# Substitutions in a Minibinder Against a Bacterial Response Regulator

A protein surface that mixes aromatic and aliphatic side chains with amides, histidines and charged groups poses a double problem. A binder must cover the nonpolar patches closely, while compensating any polar group that it deprives of water. The target here, a bacterial response regulator, offered such a surface, built mostly from helices.

Target sequence: MAKPKPVSMLIIDDNENFLKTISAYLVEHHAGEIHVLGTARSGREGINLAIQLRPQVVLLDLKMPEMHGFDVIPLLRQALPEIRIVTTTLLPLEVFEQSGEIYRQANASAGADAFIPKHNLTIDLVPAILELVESTPGRSSHE

Starting minibinder, 63 residues: MTRPEVLVEALGEIRDLKRSNPGISNRTLQILKAFVFEAIDSDDSNEEVRARFRRLKAELRAQ

Co-folded model of the target and the binder:
């Protein structure tokens, strides 16, 4: 049986060091599961690249200059109705422990398919992507 | 080394720690990962980031 093709992905985050770190991590540890098609440093650039590259999944940072991630979600959905959107943000660990459910609910209400704080990306991101792409309606909150 | 290379190295060390110590608490792993992602834009040098990460790892294991 041929292996499934890797899931195509775009990463949108204004922080160049984050883009390089997570891309290198995915290449080193998950190349058989994820193929990063590109990275974008703004919401506008991200929308344009998503239209060009048509990724299956976007990892979208919430806090960006000029355009908050919540403002990006509806534009991505309009341009690519089938796209899966995983949002992320840097949260202090104490804030996540106290308010993580609130963040999860806010991101779902904004139209994200999953929310994963940055400190959980190395454990939770790939499983969430694989679950979302299999078209199972469901929550990625198992972890 | 670049900052991303330092941080990827640290993430690998966390994975290795989990594999070599399956009973390690999820709390310890989360603290180490939070350090890595908070260090993305740290004013410390890359050498200082590496040293602080390894000190933190050692301190958490001693608890």
């Amino acid at each position: 049986m041929a292996k499934p093709k890797p899931v195509s992905m775009l990463i949108i985050d204004d922080n160049e060091n984050f883009l390089k770190t997570i891309s290198a991590y995915l290449v080193e540890h998950h190349a058989g599961e994820i193929h990063v098609l590109g990275t974008a440093r703004s919401g506008r650039e991200g929308i344009n690249l998503a239209i060009q590259l048509r990724p299956q999944v976007v990892l979208l940072d919430l806090k960006m200059p000029e355009m908050h991630g919540f403002d990006v979600i509806p534009l991505l959905r309009q341009a690519l109705p089938e796209i899966r959107i995983v949002t992320t943000t840097l949260l202090p660990l104490e804030v996540f422990e106290q308010s993580g459910e609130i963040y999860r609910q806010a991101n779902a209400s904004a139209g994200a398919d999953a929310f994963i704080p940055k400190h959980n990306l190395t454990i939770d991101l790939v499983p969430a992507i694989l679950e979302l792409v299999e078209s199972t309606p469901g929550r990625s909150s198992h972890e | 080394m670049t900052r991303p290379e330092v941080l990827v190295e640290a993430l690998g060390e966390i994975r290795d720690l989990k594999r070599s110590n399956p009973g390690i608490s999820n709390r310890t792993l989360q603290i180490l990962k939070a350090f890595v992602f908070e260090a993305i834009d740290s004013d410390d040098s890359n050498e200082e980031v590496r040293a602080r990460f390894r000190r933190l790892k050692a301190e958490l294991r001693a608890q």

Every structure and binding outcome below was computed rather than measured. In each round, a script made substitutions in the best design so far, called the incumbent, and the variant was compared with it. All substitutions were in the binder.

## Round 1: I31V+F37Y

In the binder's second helix, Ile31 lost a carbon and Phe37 gained a hydroxyl. Neither had assignable contacts, since the starting design could not be placed reliably on the target. With I31V+F37Y, predicted affinity fell. The variant's position was also uncertain, leaving no structural explanation, and the starting design remained the incumbent.

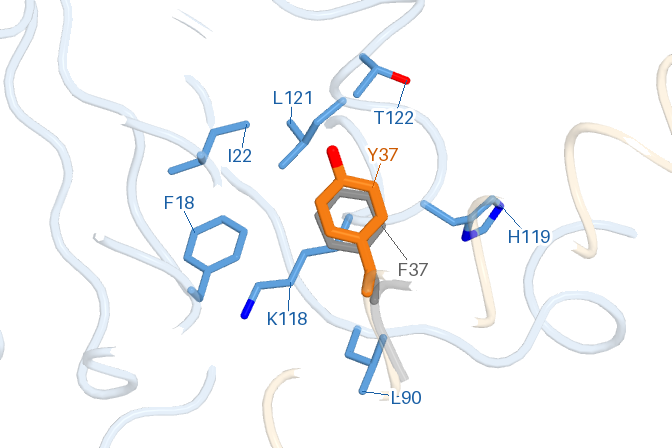
F37Y near target Phe18, Lys118 and His119, with the old side chain gray, the new one orange and target residues blue. Only one of the repeated predictions is pictured each time, with dashes for its possible hydrogen bonds; some don't hold up in repeat predictions, and the text doesn't count them.

## Round 2: L11M

Leu11, in the binder's first helix and likewise without known partners, became the longer, unbranched methionine. For this binder, L11M was predicted to hinder binding. No dependable arrangement emerged to show why, and the substitution was dropped.

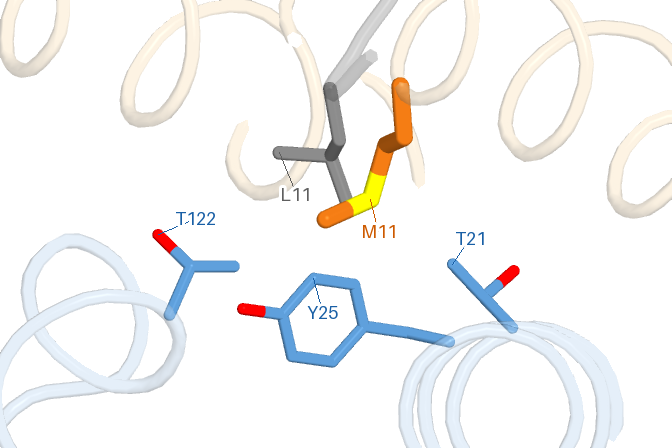
L11M beside target Thr21, Tyr25 and Thr122.

## Round 3: I40V

Binder Ile40, in the second helix and with no established contacts, was shortened to valine. The direction of predicted binding was upward.

The complex was now well defined. Val40 rested against target Asn15, Asn17 and Phe18, and its backbone hydrogen-bonded to Asn17. A smaller branched side chain plausibly let the helix approach more closely. I40V was carried forward in the new incumbent.

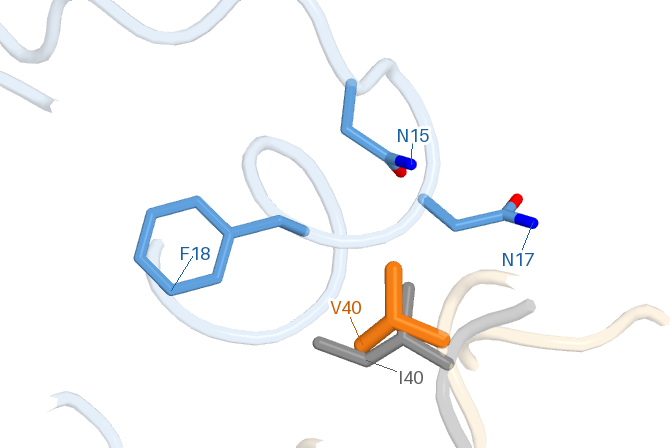
I40V with target Asn15, Asn17 and Phe18.

## Round 4: L11M+I31M

Methionine replaced both binder Leu11, which lay against target Tyr25 and Thr122, and binder Ile31, which touched target Leu93. The short version was a prediction of much worse binding.

The variant had no reliable placement. Flexible side chains can cost more to immobilize than branched ones, but this round could not divide the blame between the two.

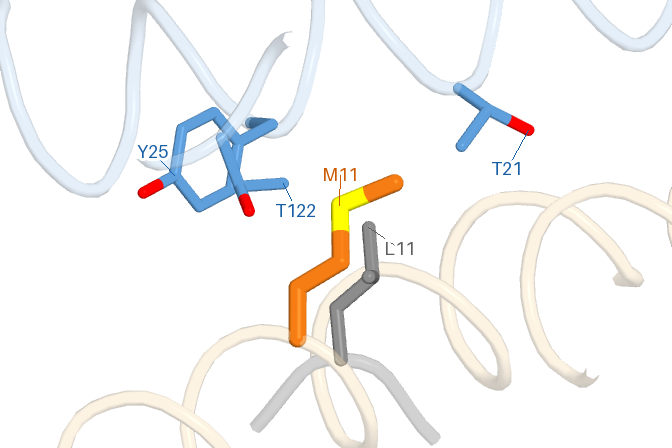
L11M, one of the paired substitutions, near target Tyr25 and Thr122.

## Round 5: L11M

Binder Leu11, the partner of target Tyr25 and Thr122, now became methionine with Ile31 left intact. When the incumbent carried L11M, its computed affinity fell steeply.

The binding geometry again became uncertain, so this substitution was sufficient for a large loss. Leucine's shape may have suited this particular version of the interface better, though no new contacts were available to confirm that.

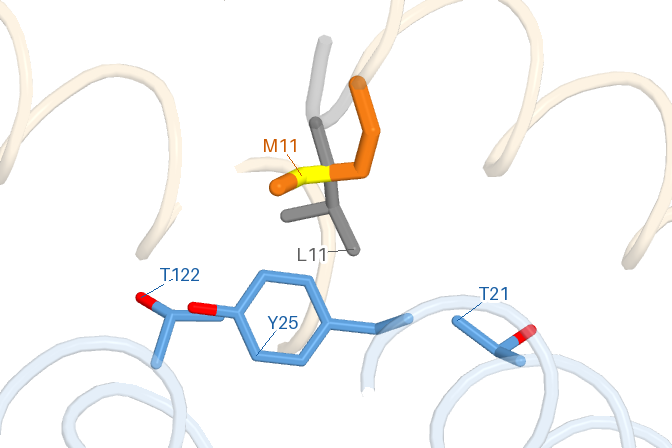
L11M and the neighboring target residues Thr21, Tyr25 and Thr122.

## Round 6: R3S

Arg3, which touched target Asn17 from the start of the binder's first helix, became serine. In the prediction, R3S greatly hindered binding.

No trustworthy complex resulted. Serine may have been too short to reach Asn17, although that contact alone hardly explained so large a loss.

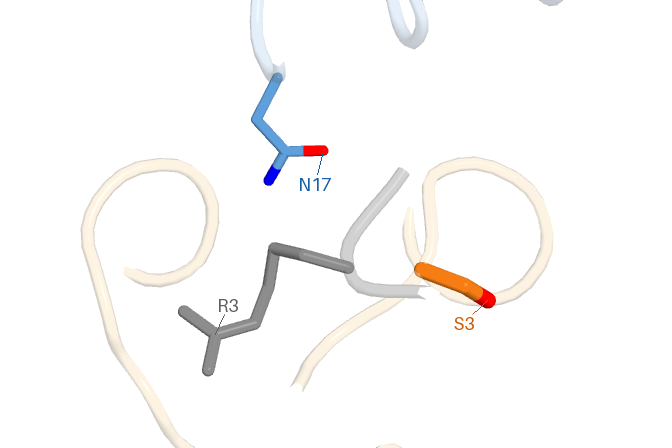
R3S beside target Asn17.

## Round 7: R27Y+D41S

Two charged residues of the binder's second helix changed. Arg27, which formed a salt bridge with target Glu97, became tyrosine, and Asp41, which hydrogen-bonded to target Asn15, became serine. Modelled binding moved sharply downward.

The variant's contacts could not be assigned. Tyrosine cannot form that salt bridge and serine has less reach than aspartate, so either end of the helix might have lost an anchor.

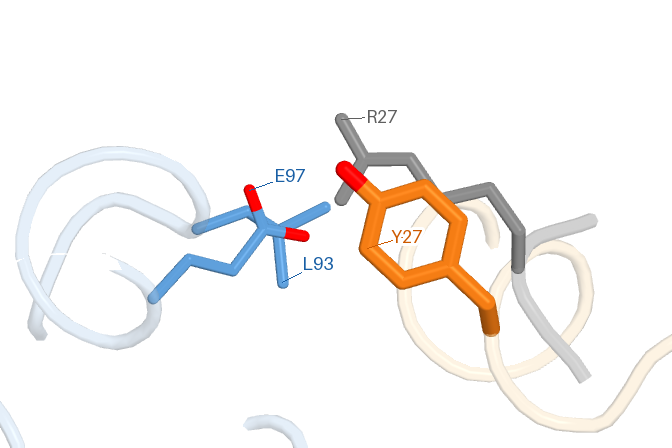
R27Y near target Leu93 and Glu97, with the variant superimposed on the incumbent's pose.

## Round 8: E38K

Binder Glu38, which leaned on Leu90 in a target loop, became lysine, reversing its charge. In short, much weaker binding was expected.

The binder no longer had a clear position. Glu38 had made no salt bridge with the target, so its contacts offered little explanation; altered packing or overall charge could have contributed.

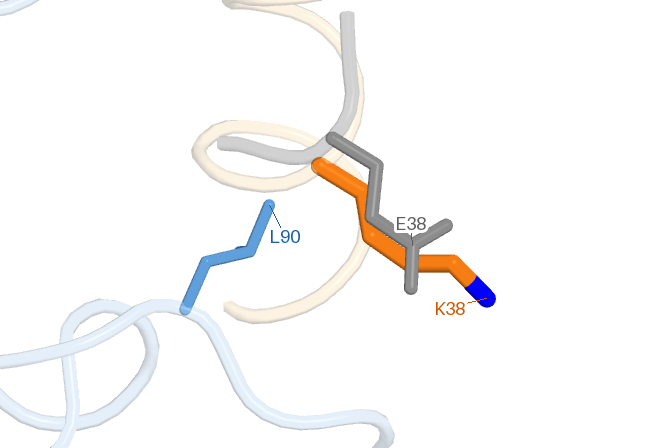
E38K beside target Leu90.

## Round 9: Q30G

Gln30, which contacted target Leu93 from the binder's second helix, became glycine. With Q30G in place, predicted affinity dropped a long way.

The model left the complex unresolved. Glycine has no side chain and gives the backbone extra freedom, so it probably both removed a contact and loosened the helix.

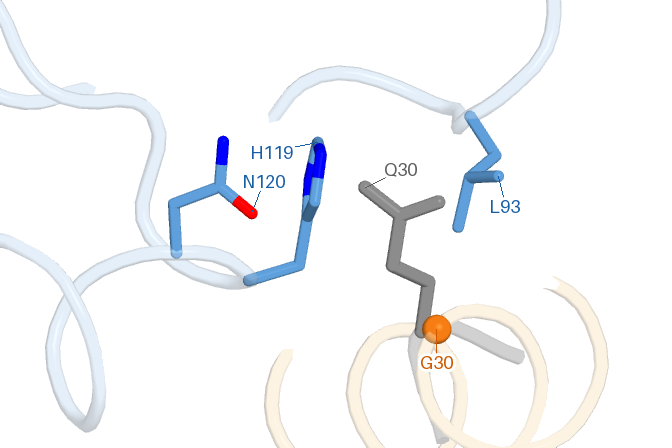
Q30G with target Leu93, His119 and Asn120.

## Round 10: L11F+K33V

Binder Leu11, against target Tyr25 and Thr122, grew to phenylalanine, while binder Lys33, against target His119, shrank to valine. For this binder, the pair was computed to hinder binding severely.

Neither new residue could be located confidently on the target. The ring might have crowded Tyr25, or valine, a modest helix former, might have suited its position poorly. These effects were not separated.

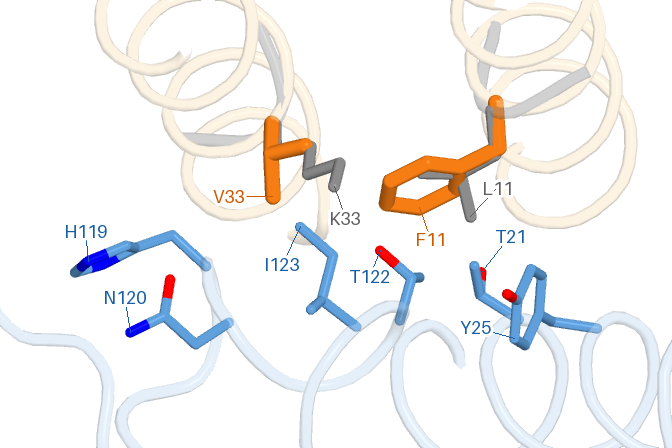
L11F+K33V overlaid on the incumbent's pose, near target Tyr25, His119 and Thr122.

## Round 11: A34G

Binder Ala34, which touched target Leu93, lost its methyl group to become glycine. The predicted direction for binding was steeply downward.

No settled arrangement was found. Alanine favors helices and supplies a compact nonpolar surface, and losing either property could have mattered midway along the second helix.

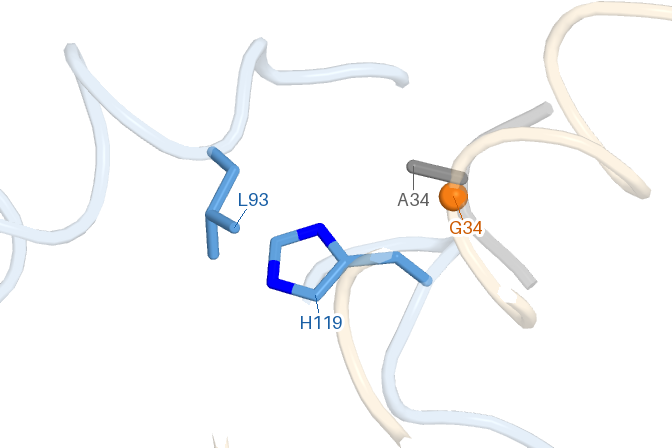
A34G near target Leu93 and His119.

## Round 12: F37L

Binder Phe37, whose neighbors were target Phe18, Lys118 and His119, became leucine. Put briefly, the prediction was far poorer binding.

The binding mode became uncertain. Leucine kept the hydrophobic character, which suggested that the size and flat face of the ring were what allowed it to span these residues.

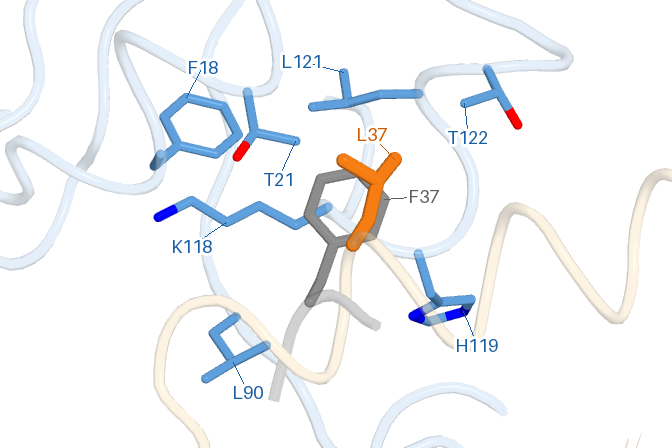
F37L among target Phe18, Lys118, His119 and Leu121.

## Round 13: V8L+K33L

Leucine replaced binder Val8, which met target Thr21, and binder Lys33, which met target His119. When the binder carried V8L+K33L, its modelled affinity fell heavily.

There was no dependable interface to inspect. Extra bulk at position 8 or a wholly nonpolar group at position 33 could have been responsible, but neither was tested alone.

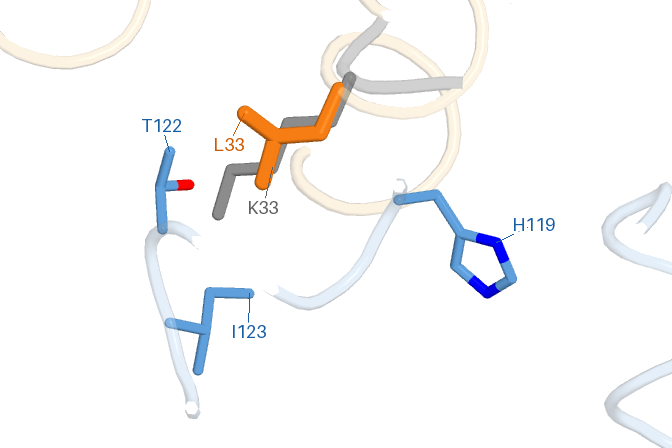
K33L with target His119, Thr122 and Ile123.

## Round 14: E38Y

Binder Glu38, the neighbor of target Leu90, became tyrosine. E38Y was predicted to hinder binding strongly.

Placement on the target was doubtful. Since lysine and tyrosine had both fared badly, the negative charge or smaller size of glutamate may have mattered. A nearby leucine was evidently no guarantee that a ring would fit.

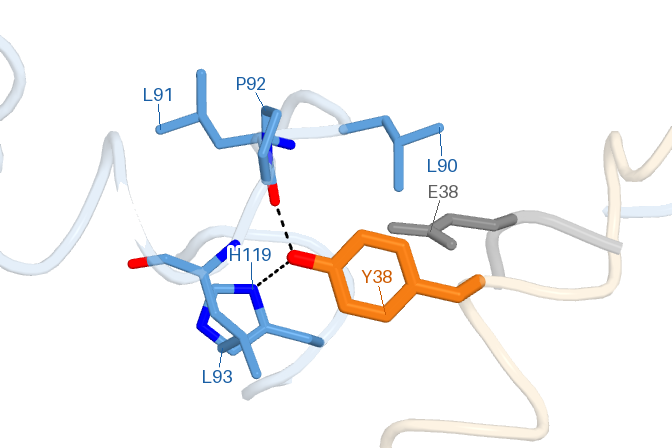
E38Y beside target Leu90, Leu91, Pro92 and Leu93.

## Round 15: P4L+R15Y

In the binder's first helix, Pro4 became leucine and Arg15 became tyrosine. Pro4 had nestled against target Asn17, Lys20 and Thr21, while Arg15 had touched and hydrogen-bonded to target His29. Computed binding went sharply downward.

The new contacts were indeterminate. Loss of proline's compact fit, of arginine's hydrogen bond, or of both could have been the cause.

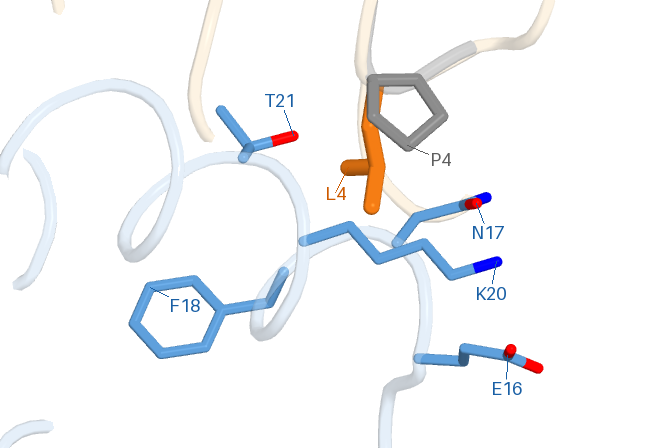
P4L near target Asn17, Lys20 and Thr21, with the variant superimposed on the incumbent's pose.

## Round 16: L7P

Binder Leu7, which only grazed target Thr21, became proline. The short version for L7P was much weaker predicted binding.

No convincing complex was obtained. With so little contact to lose, the likelier cause was distortion of the first helix, because proline lacks the backbone NH needed for helical hydrogen bonding. The incumbent still carried only I40V.

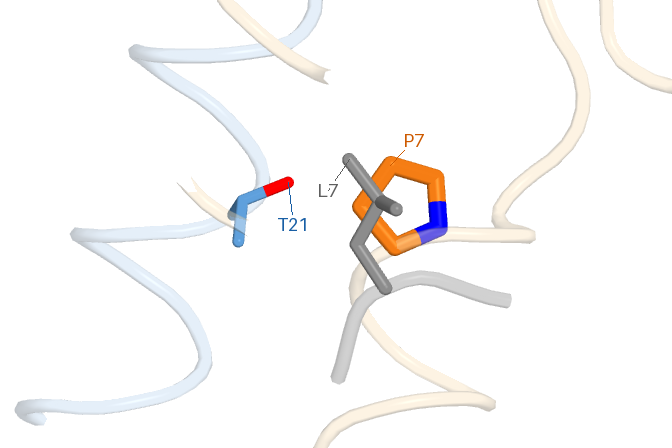
L7P beside target Thr21.

## Round 17: K33S

Binder Lys33, which lay against target His119, was shortened to serine. With K33S, predicted affinity rose greatly.

Ser33 kept the His119 contact and added a hydrogen bond to target Thr122. Nearby, binder Leu29 reached target Ile123, and binder Gln30 touched target His119 and hydrogen-bonded to target Asn120. In exchange, binder Arg3 left target Asn17, and binder Ile31 and Ala34 left target Leu93.

A small hydroxyl-bearing side chain probably let the helix settle toward the target's His119 to Ile123 stretch. Valine and leucine could not have made that side-chain hydrogen bond, although both had been tried only alongside other substitutions. The incumbent became K33S+I40V.

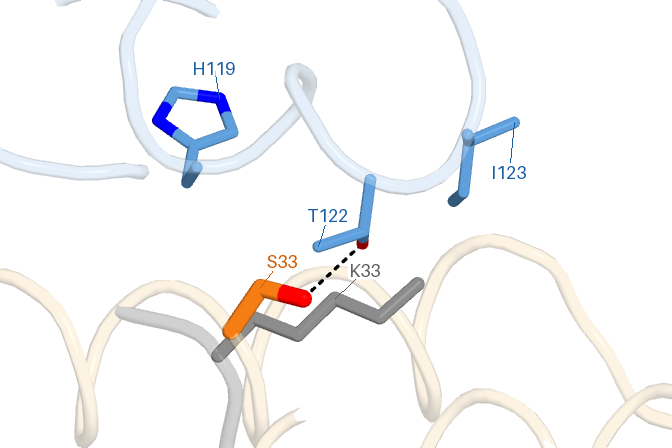
K33S with target His119, Thr122 and Ile123.

## Round 18: L11M+V40T

Binder Leu11, still against target Tyr25 and Thr122, became methionine. Binder Val40, which touched target Asn17 and Phe18 and hydrogen-bonded to Asn17 through its backbone, became threonine. For this binder, the pair was predicted to help binding.

Both residues kept their predecessors' contacts, and Thr40 added a hydrogen bond to target Asn15. Binder Arg3, Leu7 and Val8 also gained contacts with target Asn17, Thr21 and Tyr25, respectively.

Threonine resembles valine in shape but carries a hydroxyl, which plausibly suited the neighboring amide. Methionine had been unfavorable earlier; it may have fitted the rearranged interface better, or its cost may simply have been outweighed. Neither substitution could be credited alone, and both were carried forward.

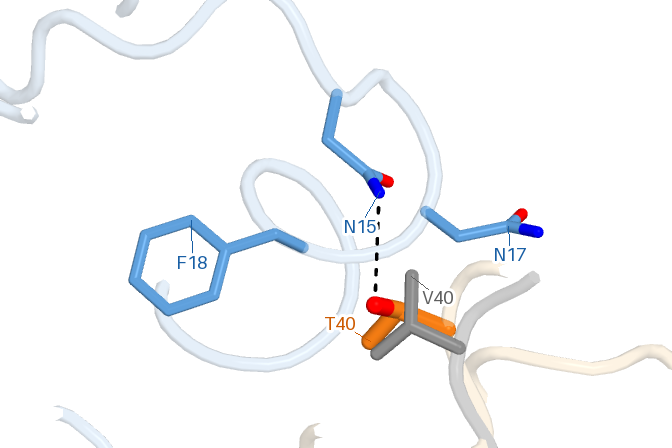
V40T with target Asn15, Asn17 and Phe18.

## Round 19: I14Y

Ile14, which touched target Thr122 from the binder's first helix, became tyrosine. The direction of predicted binding was strongly downward.

Tyr14 nevertheless kept that contact and hydrogen-bonded to Thr122. Binder Arg15 gained a hydrogen bond to target His29, binder Ser33 gained one to the backbone of target His119, and binder Phe37 reached Thr122, while binder Lys18 lost target Ile123.

These contacts did not explain the loss. The larger ring may have introduced strain, and a new hydrogen bond need not repay the cost of displacing water. The incumbent was retained.

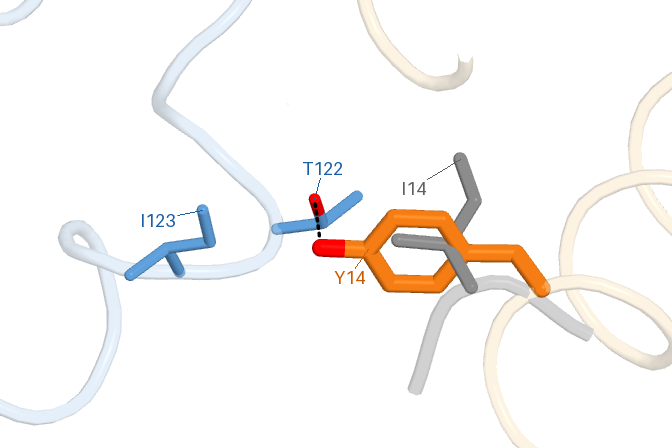
I14Y beside target Thr122 and Ile123.

## The final design: L11M+K33S+I40T

The best design overall came from round 18 and was predicted to bind far better than the start, with a confidently modelled interface. Position 40 had passed from isoleucine through valine to threonine.

Final sequence: MTRPEVLVEAMGEIRDLKRSNPGISNRTLQILSAFVFEATDSDDSNEEVRARFRRLKAELRAQ

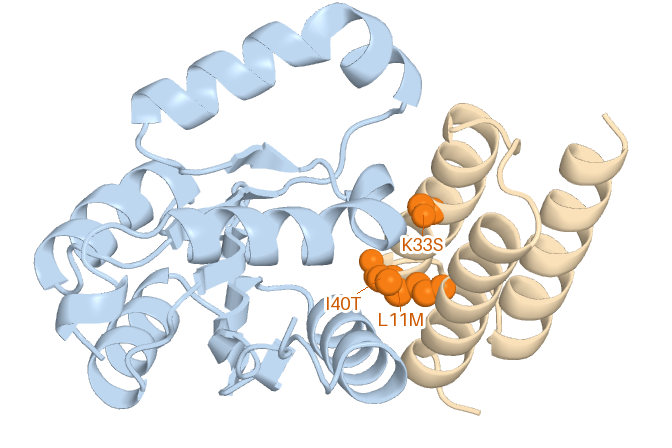
The whole final complex, with the target pale blue, the binder pale orange and the side chains that differ from the start as orange spheres.

## What this target wanted from a binder

The predictions favored a second helix with small polar residues on either side of an aromatic one. Binder Ser33, hydrogen-bonded to target Thr122, gave the clearest gain from a single substitution. Binder Phe37 finished against target Phe18, Lys118 and Leu121. At position 40, a side chain smaller than isoleucine was preferred, with its backbone bonded to target Asn17 and, as threonine, a further bond to target Asn15.

Along the same helix, the favored design kept Gln30, Ile31 and Ala34 around target Leu93, and Glu38 against target Leu90. Its positive Arg27 paired with target Glu97, and its Asp41 bonded to target Asn15.

The first helix supplied mostly nonpolar contacts. Binder Pro4, Val8, Met11 and Ile14 covered a strip running from target Asn17 past Tyr25 to Thr122, flanked by the binder's long Arg3 and Arg15. Position 11 depended on context: leucine was preferred in both direct comparisons, and methionine was accepted only with Ser33 and Thr40 present.

The predictions disfavored glycine at binder positions 30 and 34, proline at 7, serine at 3, leucine at 37, tyrosine at 14, and lysine or tyrosine at 38. Overall, they favored intact helices, a preserved aromatic contact, and small side chains offering a hydroxyl where the target had a polar partner within reach.